# Designing a nanobody against a Maritimibacter general stress protein

The target is the general stress protein FMN-binding split barrel domain-containing protein from Maritimibacter.

Target sequence: MSELKKAKTDPTDVFWGTAEDTRFGMLGLKGKDQHLQPMTHFVDRDTNSLWFMTSRDTDLAKAAGEGWQTKMSGDGTEAWFILVSKGQDVQICCKGRLHYSDEMEKHKELWNPVAGAWFDGPEDPKLAVYRLELEEAAIWASTDSSFVFAWEIAKAHAKDEDPDVGTHTVINF

Starting nanobody, numbered sequentially along the chain: EVQLVESGGGVVQPGGSLRLSCVASRIDYDLWRMAWYRQTPGNQRDWLATIANTGRASYADSVKGRFTVSRDNAKNTVYLQMNSLRPEDTALYYCRDRLWGYWGQGTLVTVSS

The two are predicted to dock like this:
């Protein structure tokens, strides 16, 4: 209920709220022949960005091929990131440009005790940090009440109208 | 393991101000990213603000300019300064640890004439 109504009036807040409320999504490079990968994201609303800490050994790095880190440091490469809210009433597909980061101050800011399970520190040579510079997001939101859903379906049918159970919004950053 | 306790809620007239606190205890590491949420009856918790361990903050559009999040790392405490309060700000306010996702119990803010 509240997410559907909020998506109609404040879709940008729905995006950032969903990103803040979730722990990971699915990240992939456009045009690469491989599956999207689960990635823990870190929100940076001030720069319209999502940040990722991951291993250089991932399928993402392999799909990009030799020298992609240099390309990613320049203009970046097109990437998709998919989020689903905890309650499953919001789905997001966002896209933008994925940049490789070599900024140690940012690596230290993102560093946390959980990362220590996989890496020896923010200087660990296995650690890769990426920034997804957001360009666009498609947001689907639906009612989280089965009663409201059933009622709106019945009402829409009786009136030969579309049911008011979900919305699709596109925002730009 | 981490225990979060919010305080500072109460009754205030429209246009008034309140300062909420969130104290973390039973913690053997520095607080990382922390967030504030609020919830009205029958609705999901709405994200309001996040503050990084470095002090960088971000806000939902609905509260930007009226609410300010801050932190005192020496005291493991995060604050939410709420100004220009409106009746629609009436809610149960929660802080959240972004590393493990723990919630506090909440503190009630009522804005009414």
């Amino acid at each position: 209920m509240s997410e559907l109504k909020k998506a109609k009036t404040d879709p940008t807040d729905v995006f950032w709220g969903t990103a803040e409320d979730t722990r990971f999504g699915m990240l992939g490079l456009k045009g690469k022949d491989q599956h999207l990968q689960p990635m823990t994201h870190f929100v940076d609303r001030d720069t319209n960005s999502l940040w990722f800490m991951t291993s250089r050994d991932t399928d993402l790095a392999k799909a990009a091929g030799e020298g992609w880190q240099t390309k990613m440091s320049g203009d970046g490469t097109e990437a998709w990131f998919i989020l689903v809210s905890k309650g499953q009433d919001v789905q997001i597909c966002c896209k933008g440009r994925l940049h490789y980061s070599d900024e140690m101050e940012k690596h230290k800011e993102l560093w946390n005790p959980v990362a220590g399970a996989w890496f020896d520190g923010p200087e660990d040579p296995k650690l890769a940090v990426y920034r997804l510079e957001l360009e666009e997001a498609a947001i689907w939101a639906s009612t989280d009440s089965s009663f409201v859903f059933a009622w709106e379906i019945a009402k829409a049918h009786a009136k030969d109208e579309d049911p008011d159970v979900g919305t699709h919004t596109v925002i730009n950053f | 393991e981490v225990q979060l306790v919010e305080s500072g809620g109460g009754v205030v007239q429209p246009g008034g101000s309140l300062r909420l606190s969130c104290v973390a205890s039973r913690i053997d590491y520095d607080l990382w990213r922390m967030a504030w949420y609020r919830q009205t009856p029958g609705n999901q918790r709405d994200w309001l603000a996040t503050i990084a361990n470095t002090g960088r903050a971000s806000y939902a559009d609905s509260v930007k300019g009226r609410f300010t999040v801050s932190r005192d790392n020496a005291k493991n405490t995060v604050y939410l300064q709420m100004n220009s309060l409106r009746p629609e700000d009436t809610a149960l306010y929660y802080c959240r640890d972004r590393l493990w996702g723990y919630w506090g119990q909440g503190t009630l803010v009522t804005v009414s004439s």

All structures and outcomes here are computed predictions, and none has been confirmed by experiment.

## Trial 1: A to N at position 57

The starting nanobody is the first reference. Its A57, in CDR2, only grazes target D46. With N in its place, predicted binding is unchanged, and the reference stays.

N57 makes the same glancing contact, while binder L99 loses a backbone hydrogen bond to target R23. The added amide apparently finds no partner.

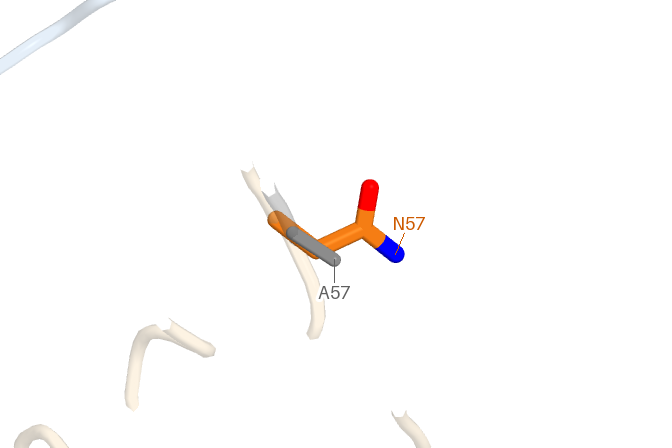
A to N at position 57, with no target residue near enough to draw; close-ups show old side chains in gray, new ones in orange and target residues in blue. Dashes in these pictures mark polar contacts in a single prediction; only those that persist from model to model count as bonds in the text.

## Trial 2: T to F at position 54

Binder T54, also in CDR2, rests against E109 in a target helix. The change to F is predicted to be deleterious and is dropped.

The variant has no reliable pose, so its contacts cannot be read. A bulky, nonpolar ring may be a poor substitute for a small polar group beside a glutamate.

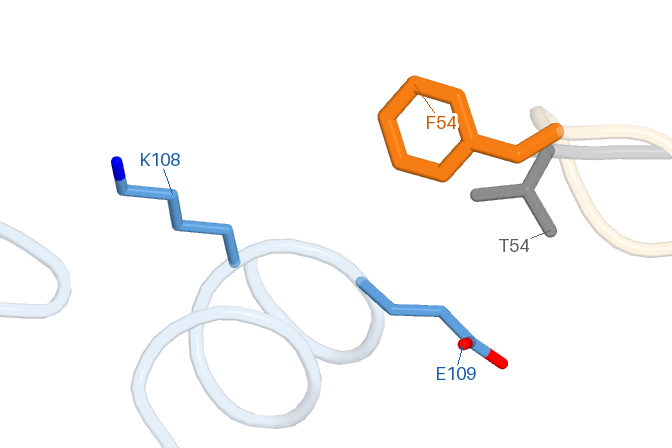
T to F at position 54, with target K108 and E109.

## Trial 3: R to M at position 96, L to Y at position 99

In CDR3, R96 forms a salt bridge with target D21. Binder L99 lies against target N112, P113 and V114, and its backbone hydrogen-bonds to R23. Predicted binding is reduced, and neither change is kept.

No dependable placement emerges. M cannot form the salt bridge and Y may crowd the space that L fills, but either change could be responsible.

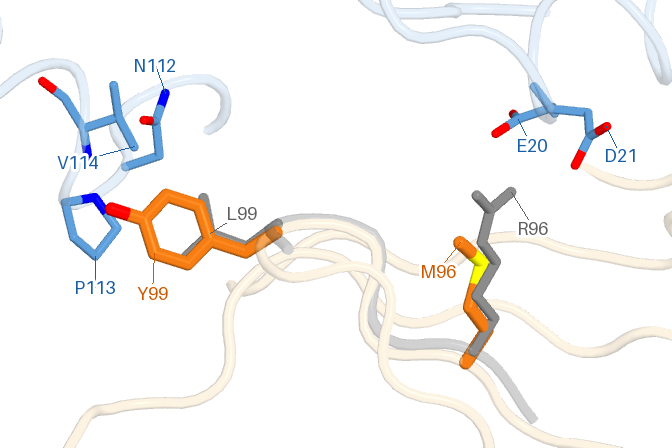
R to M at position 96 and L to Y at position 99, with target E20, D21, N112, P113 and V114.

## Trial 4: G to D at position 101

Binder G101, in CDR3, has no consistent contact with the target. Changing it to D gives a large predicted gain, and this variant becomes the reference.

D101 leans against R23 in a target loop and forms a salt bridge with it. The backbone of binder R98 also gains a hydrogen bond to R23, although binder D61 now lies near the similarly charged target D10. The carboxylate probably helps by complementing nearby positive charge, and replacing a flexible glycine may also steady CDR3.

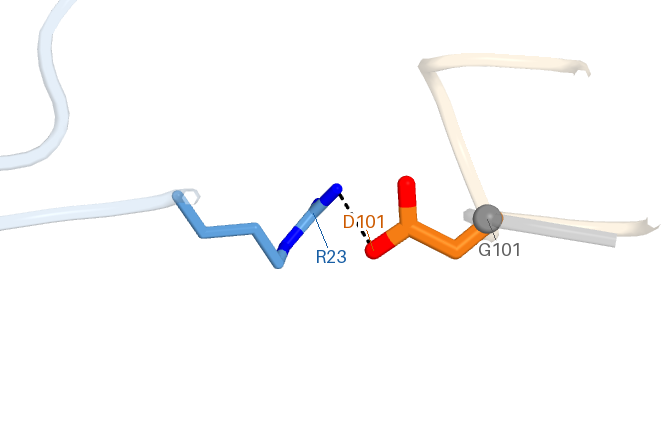
G to D at position 101, with target R23.

## Trial 5: W to N at position 32, L to V at position 99

W32, in CDR1, nestles against target F42, L110, W111 and N112 and hydrogen-bonds to the W111 backbone. Binder L99 covers target N112 through V114 and holds R23 through its backbone. The modelled interface deteriorates sharply, and both changes are discarded.

The variant cannot be placed with confidence. Both side chains shrink along the same stretch of target, which suggests lost packing, though this trial cannot apportion the effect.

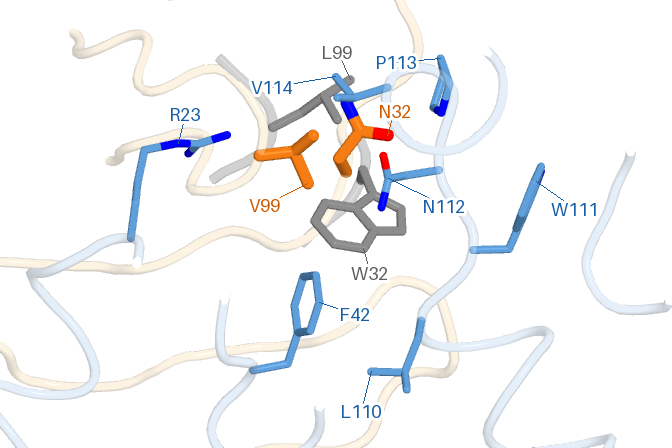
W to N at position 32 and L to V at position 99, with target R23, F42 and L110 through V114.

## Trial 6: W to N at position 32

Here the only change is at binder W32, with its contacts to target F42 and L110 through N112. The predicted loss is large, so the reference stands.

The pose is again uncertain, and this change alone is enough to account for the previous result. N can still donate a hydrogen bond, so the missing feature is more likely the broad ring surface.

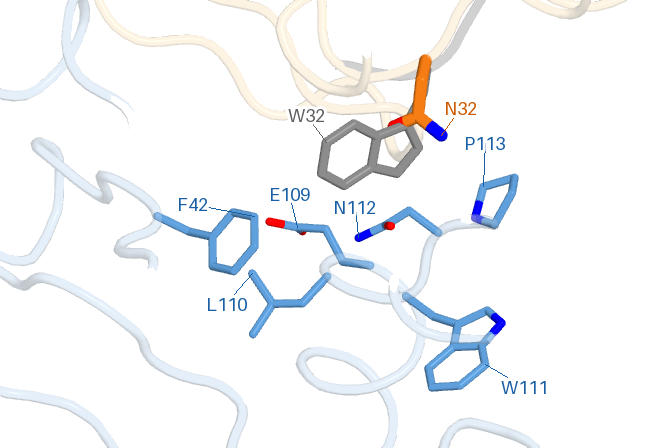
W to N at position 32, with target F42 and E109 through P113.

## Trial 7: R to F at position 33, R to Q at position 98

R33, in CDR1, hydrogen-bonds to the backbone of V43 in a target strand. R98, in CDR3, bonds to the backbones of target E20 and T22, and its own backbone bonds to R23, whose positive charge lies close by. The pair is predicted to destabilize the complex strongly and is not kept.

No trustworthy pose is found. Removing two positive charges from a largely acidic surface is a plausible cause, but their separate effects are unknown.

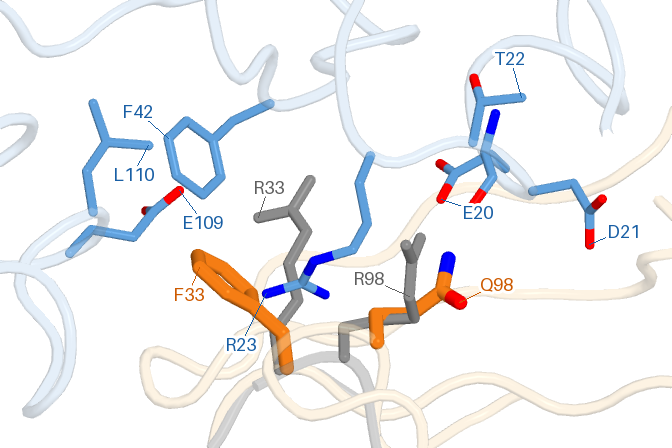
R to F at position 33 and R to Q at position 98, with target E20 through R23, F42, E109 and L110.

## Trial 8: W to Y at position 32

Binder W32 sits against target F42 and L110 through N112, bonding to the W111 backbone. The change to Y is predicted to be neutral, and the reference keeps W.

Y32 still touches target F42, L110 and N112, and its hydrogen bond goes to the L110 backbone. Binder Y29 gains contact with target P113. Since Y serves where N does not, a large aromatic face seems to be what this site needs.

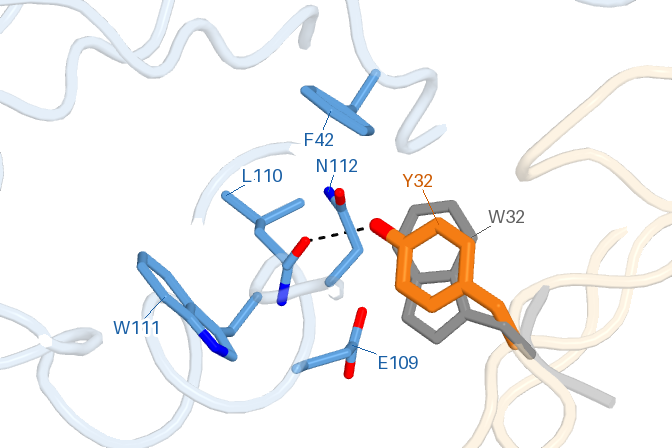
W to Y at position 32, with target F42 and E109 through N112.

## Trial 9: R to K at position 33, R to L at position 96

Binder R33 bonds to the target V43 backbone. Binder R96 engages target D21 through both a salt bridge and a bond to its backbone, while lying near the positive K86. Predicted binding is reduced, and the pair is set aside.

K33 merely brushes target E20 and V43, and L96 has no lasting contact. In the framework, W47 gains contact with target R45, but Q44 loses its hydrogen bond to target D144 and binder D46 its salt bridge to target K6. Both arginines' polar contacts disappear, which likely contributes, though neither change is tested alone.

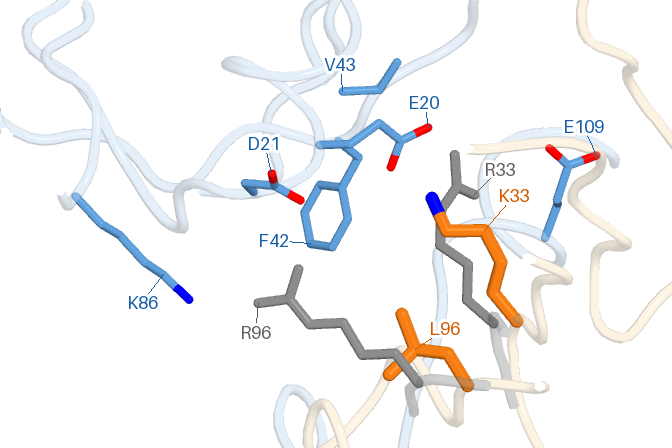
R to K at position 33 and R to L at position 96, with target E20, D21, F42, V43, K86 and E109.

## Trial 10: R to K at position 98

Binder R98 bonds to the target E20 and T22 backbones and sits near R23, which its backbone also engages. K leaves predicted binding about the same, so the reference is retained.

K98 keeps the backbone-mediated bonds with target E20 and R23 and adds a salt bridge to E20. Binder R96 gains a bond to the E20 backbone but loses its salt bridge to target D21, and binder D101 lets go of R23. These gains and losses may cancel. The D101–R23 pairing also seems unlikely to be the whole explanation for trial 4.

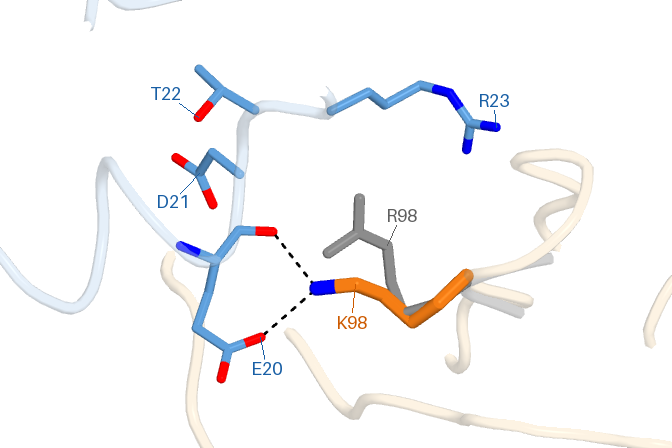
R to K at position 98, with target E20, D21, T22 and R23.

## Trial 11: L to V at position 99

Binder L99 spans target N112, P113 and V114, with a backbone bond to R23. Shortening it to V is predicted to be neutral, and the reference is unchanged.

V99 gives up only the V114 contact. Binder W32 shifts onto target P113, losing F42, L110 and its bond to the W111 backbone. The ring may compensate for the smaller neighbor by finding a different resting place.

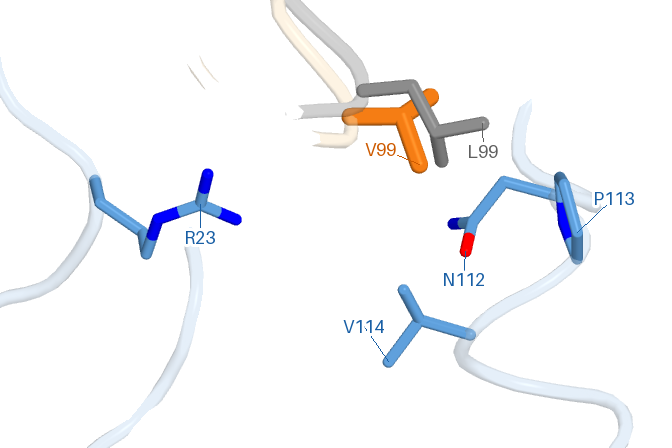
L to V at position 99, with target R23, N112, P113 and V114.

## Trial 12: R to K at position 98, L to V at position 99

The last two changes are now combined, replacing the R98 that bonds to target E20, T22 and R23 and the L99 that covers target N112 through V114. The modelled interface improves, and the double variant becomes the reference.

K98 forms a salt bridge with target E20 and bonds to its backbone, while V99 touches only N112. Neither retains its bond to R23. Binder W32 again trades target F42, L110 and the W111 hydrogen bond for P113. New hydrogen bonds run from binder Y37 to the target E20 backbone and from binder N53 to the target K108 backbone.

Each change is neutral alone, so the gain belongs to the pair. Two smaller side chains may let the nanobody settle slightly differently.

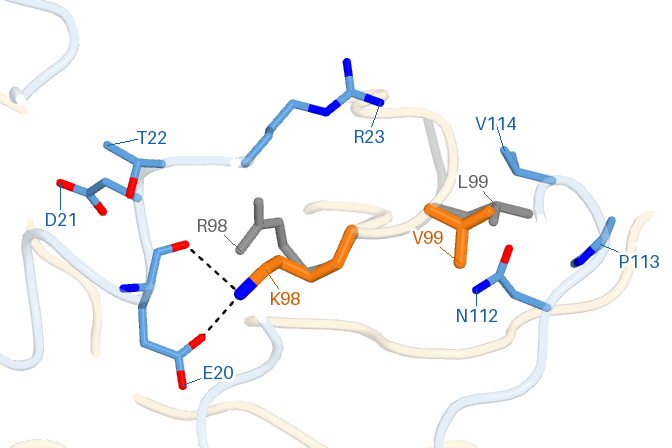
R to K at position 98 and L to V at position 99, with target E20 through R23 and N112 through V114.

## Trial 13: R to V at position 33, N to Y at position 53

In the new reference, binder R33 lies against target F42 and forms a salt bridge with E109. N53, in CDR2, bonds to the target K108 backbone. These changes bring a large predicted loss and are not carried forward.

The model finds no convincing pose. V lacks the reach and charge of R, and Y replaces a compact amide with a bulky ring. Either could disrupt the fit along this target helix.

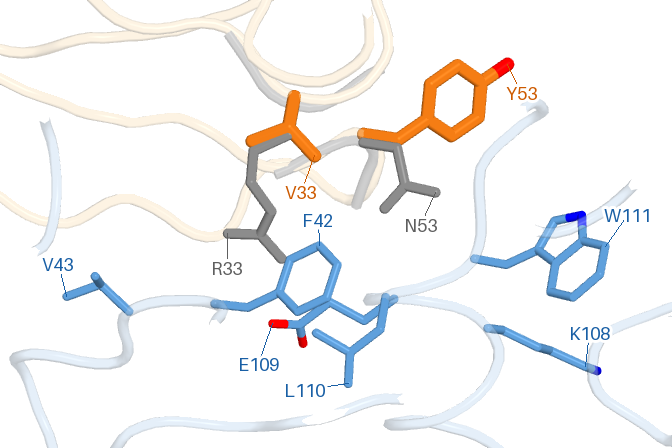
R to V at position 33 and N to Y at position 53, with target F42, V43 and K108 through W111.

## Trial 14: S to N at position 58

Binder S58, in CDR2, makes only faint contact with target E20 and R45. N is predicted to stabilize the complex, and this variant takes over as the reference.

N58 hydrogen-bonds to target E20 and to the backbones of V43 and R45, fitting snugly against those two residues. Binder T50 gains contact with E20, while binder R33 loses its salt bridge to target E109. The longer amide, both donor and acceptor, probably reaches partners that serine cannot. The same residue at position 57 brings no gain, so placement appears decisive.

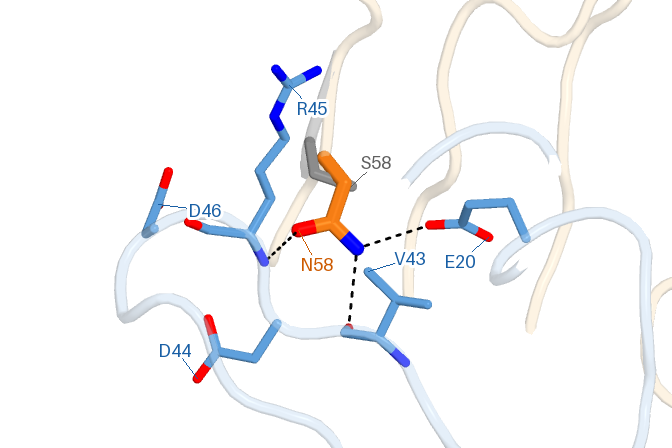
S to N at position 58, with target E20 and V43 through D46.

## Trial 15: W to Y at position 32

Binder W32 now rests on target W111, N112 and P113. With Y, predicted binding is essentially unchanged, and W stays.

Y32 keeps N112 and P113. Binder N53 gains contact with target E109, and binder W100 loses target P113. Either aromatic residue appears adequate in this arrangement too.

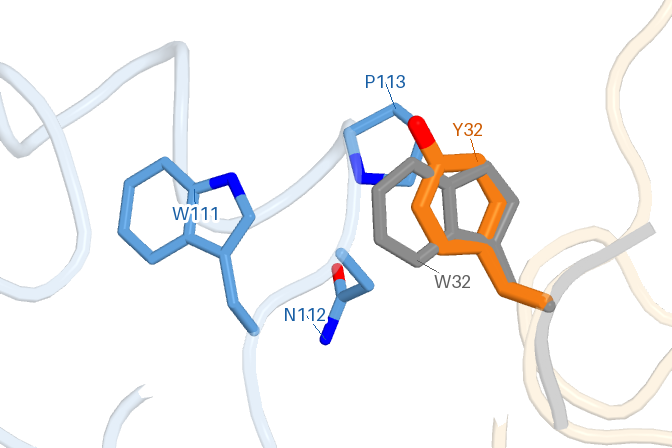
W to Y at position 32, with target W111, N112 and P113.

## Trial 16: N to D at position 53

Binder N53 hydrogen-bonds to the target K108 backbone. The change to D is predicted to be strongly deleterious and is rejected.

No well-defined pose remains. D is nearly the same size as N, which points to chemistry as the cause: its side chain cannot donate a hydrogen bond to a backbone carbonyl, and it brings negative charge near target E109.

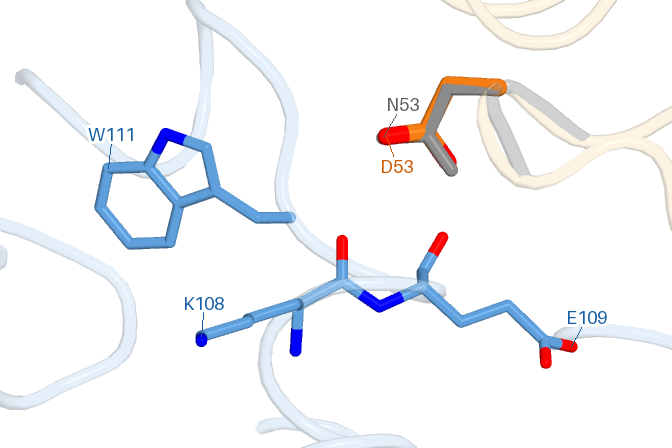
N to D at position 53, with target K108, E109 and W111.

## The final design

The best design is the reference from trial 14. It carries S to N at position 58, R to K at position 98, L to V at position 99 and G to D at position 101. Its predicted binding is greatly improved over the start, and its interface is modelled with confidence.

Final sequence: EVQLVESGGGVVQPGGSLRLSCVASRIDYDLWRMAWYRQTPGNQRDWLATIANTGRANYADSVKGRFTVSRDNAKNTVYLQMNSLRPEDTALYYCRDKVWDYWGQGTLVTVSS

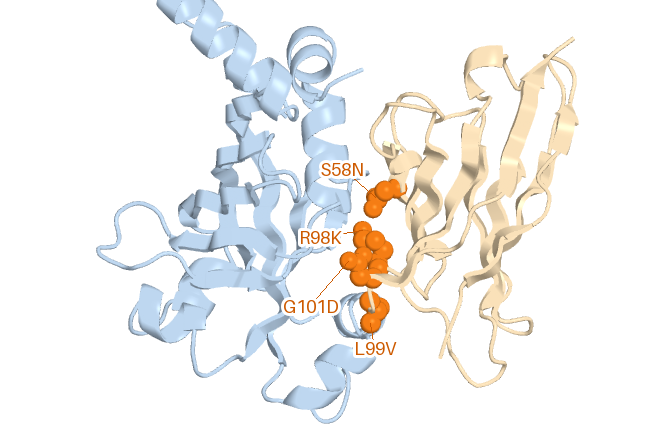
The final complex, with the target in pale blue, the binder in pale orange and the side chains that differ from the start as orange spheres.

## What this target wants from a binder

The predictions favor positive charge and hydrogen bonding around target E20 and D21. Binder K98 pairs with E20, R96 bonds to both backbones, and Y37 and T50 add polar contacts. An amide at binder position 58 links E20 to the target V43 and R45 backbones. D is strongly favored over G at binder position 101, although its partner shifts from target R23 to K86 in the final design.

Along target W111 through V114, the models favor an aromatic residue at binder position 32, either W or Y, with V99 and W100 covering the adjoining surface. V99 helps only together with K98. Beside target K108 and E109, they favor the small, uncharged polar binder residues N53 and T54.

The clearest changes to avoid in the binder, by these predictions, are N at position 32, D at position 53 and F at position 54. Every variant replacing binder R33 or R96 also brings a predicted loss, so both are best kept, although neither is changed on its own.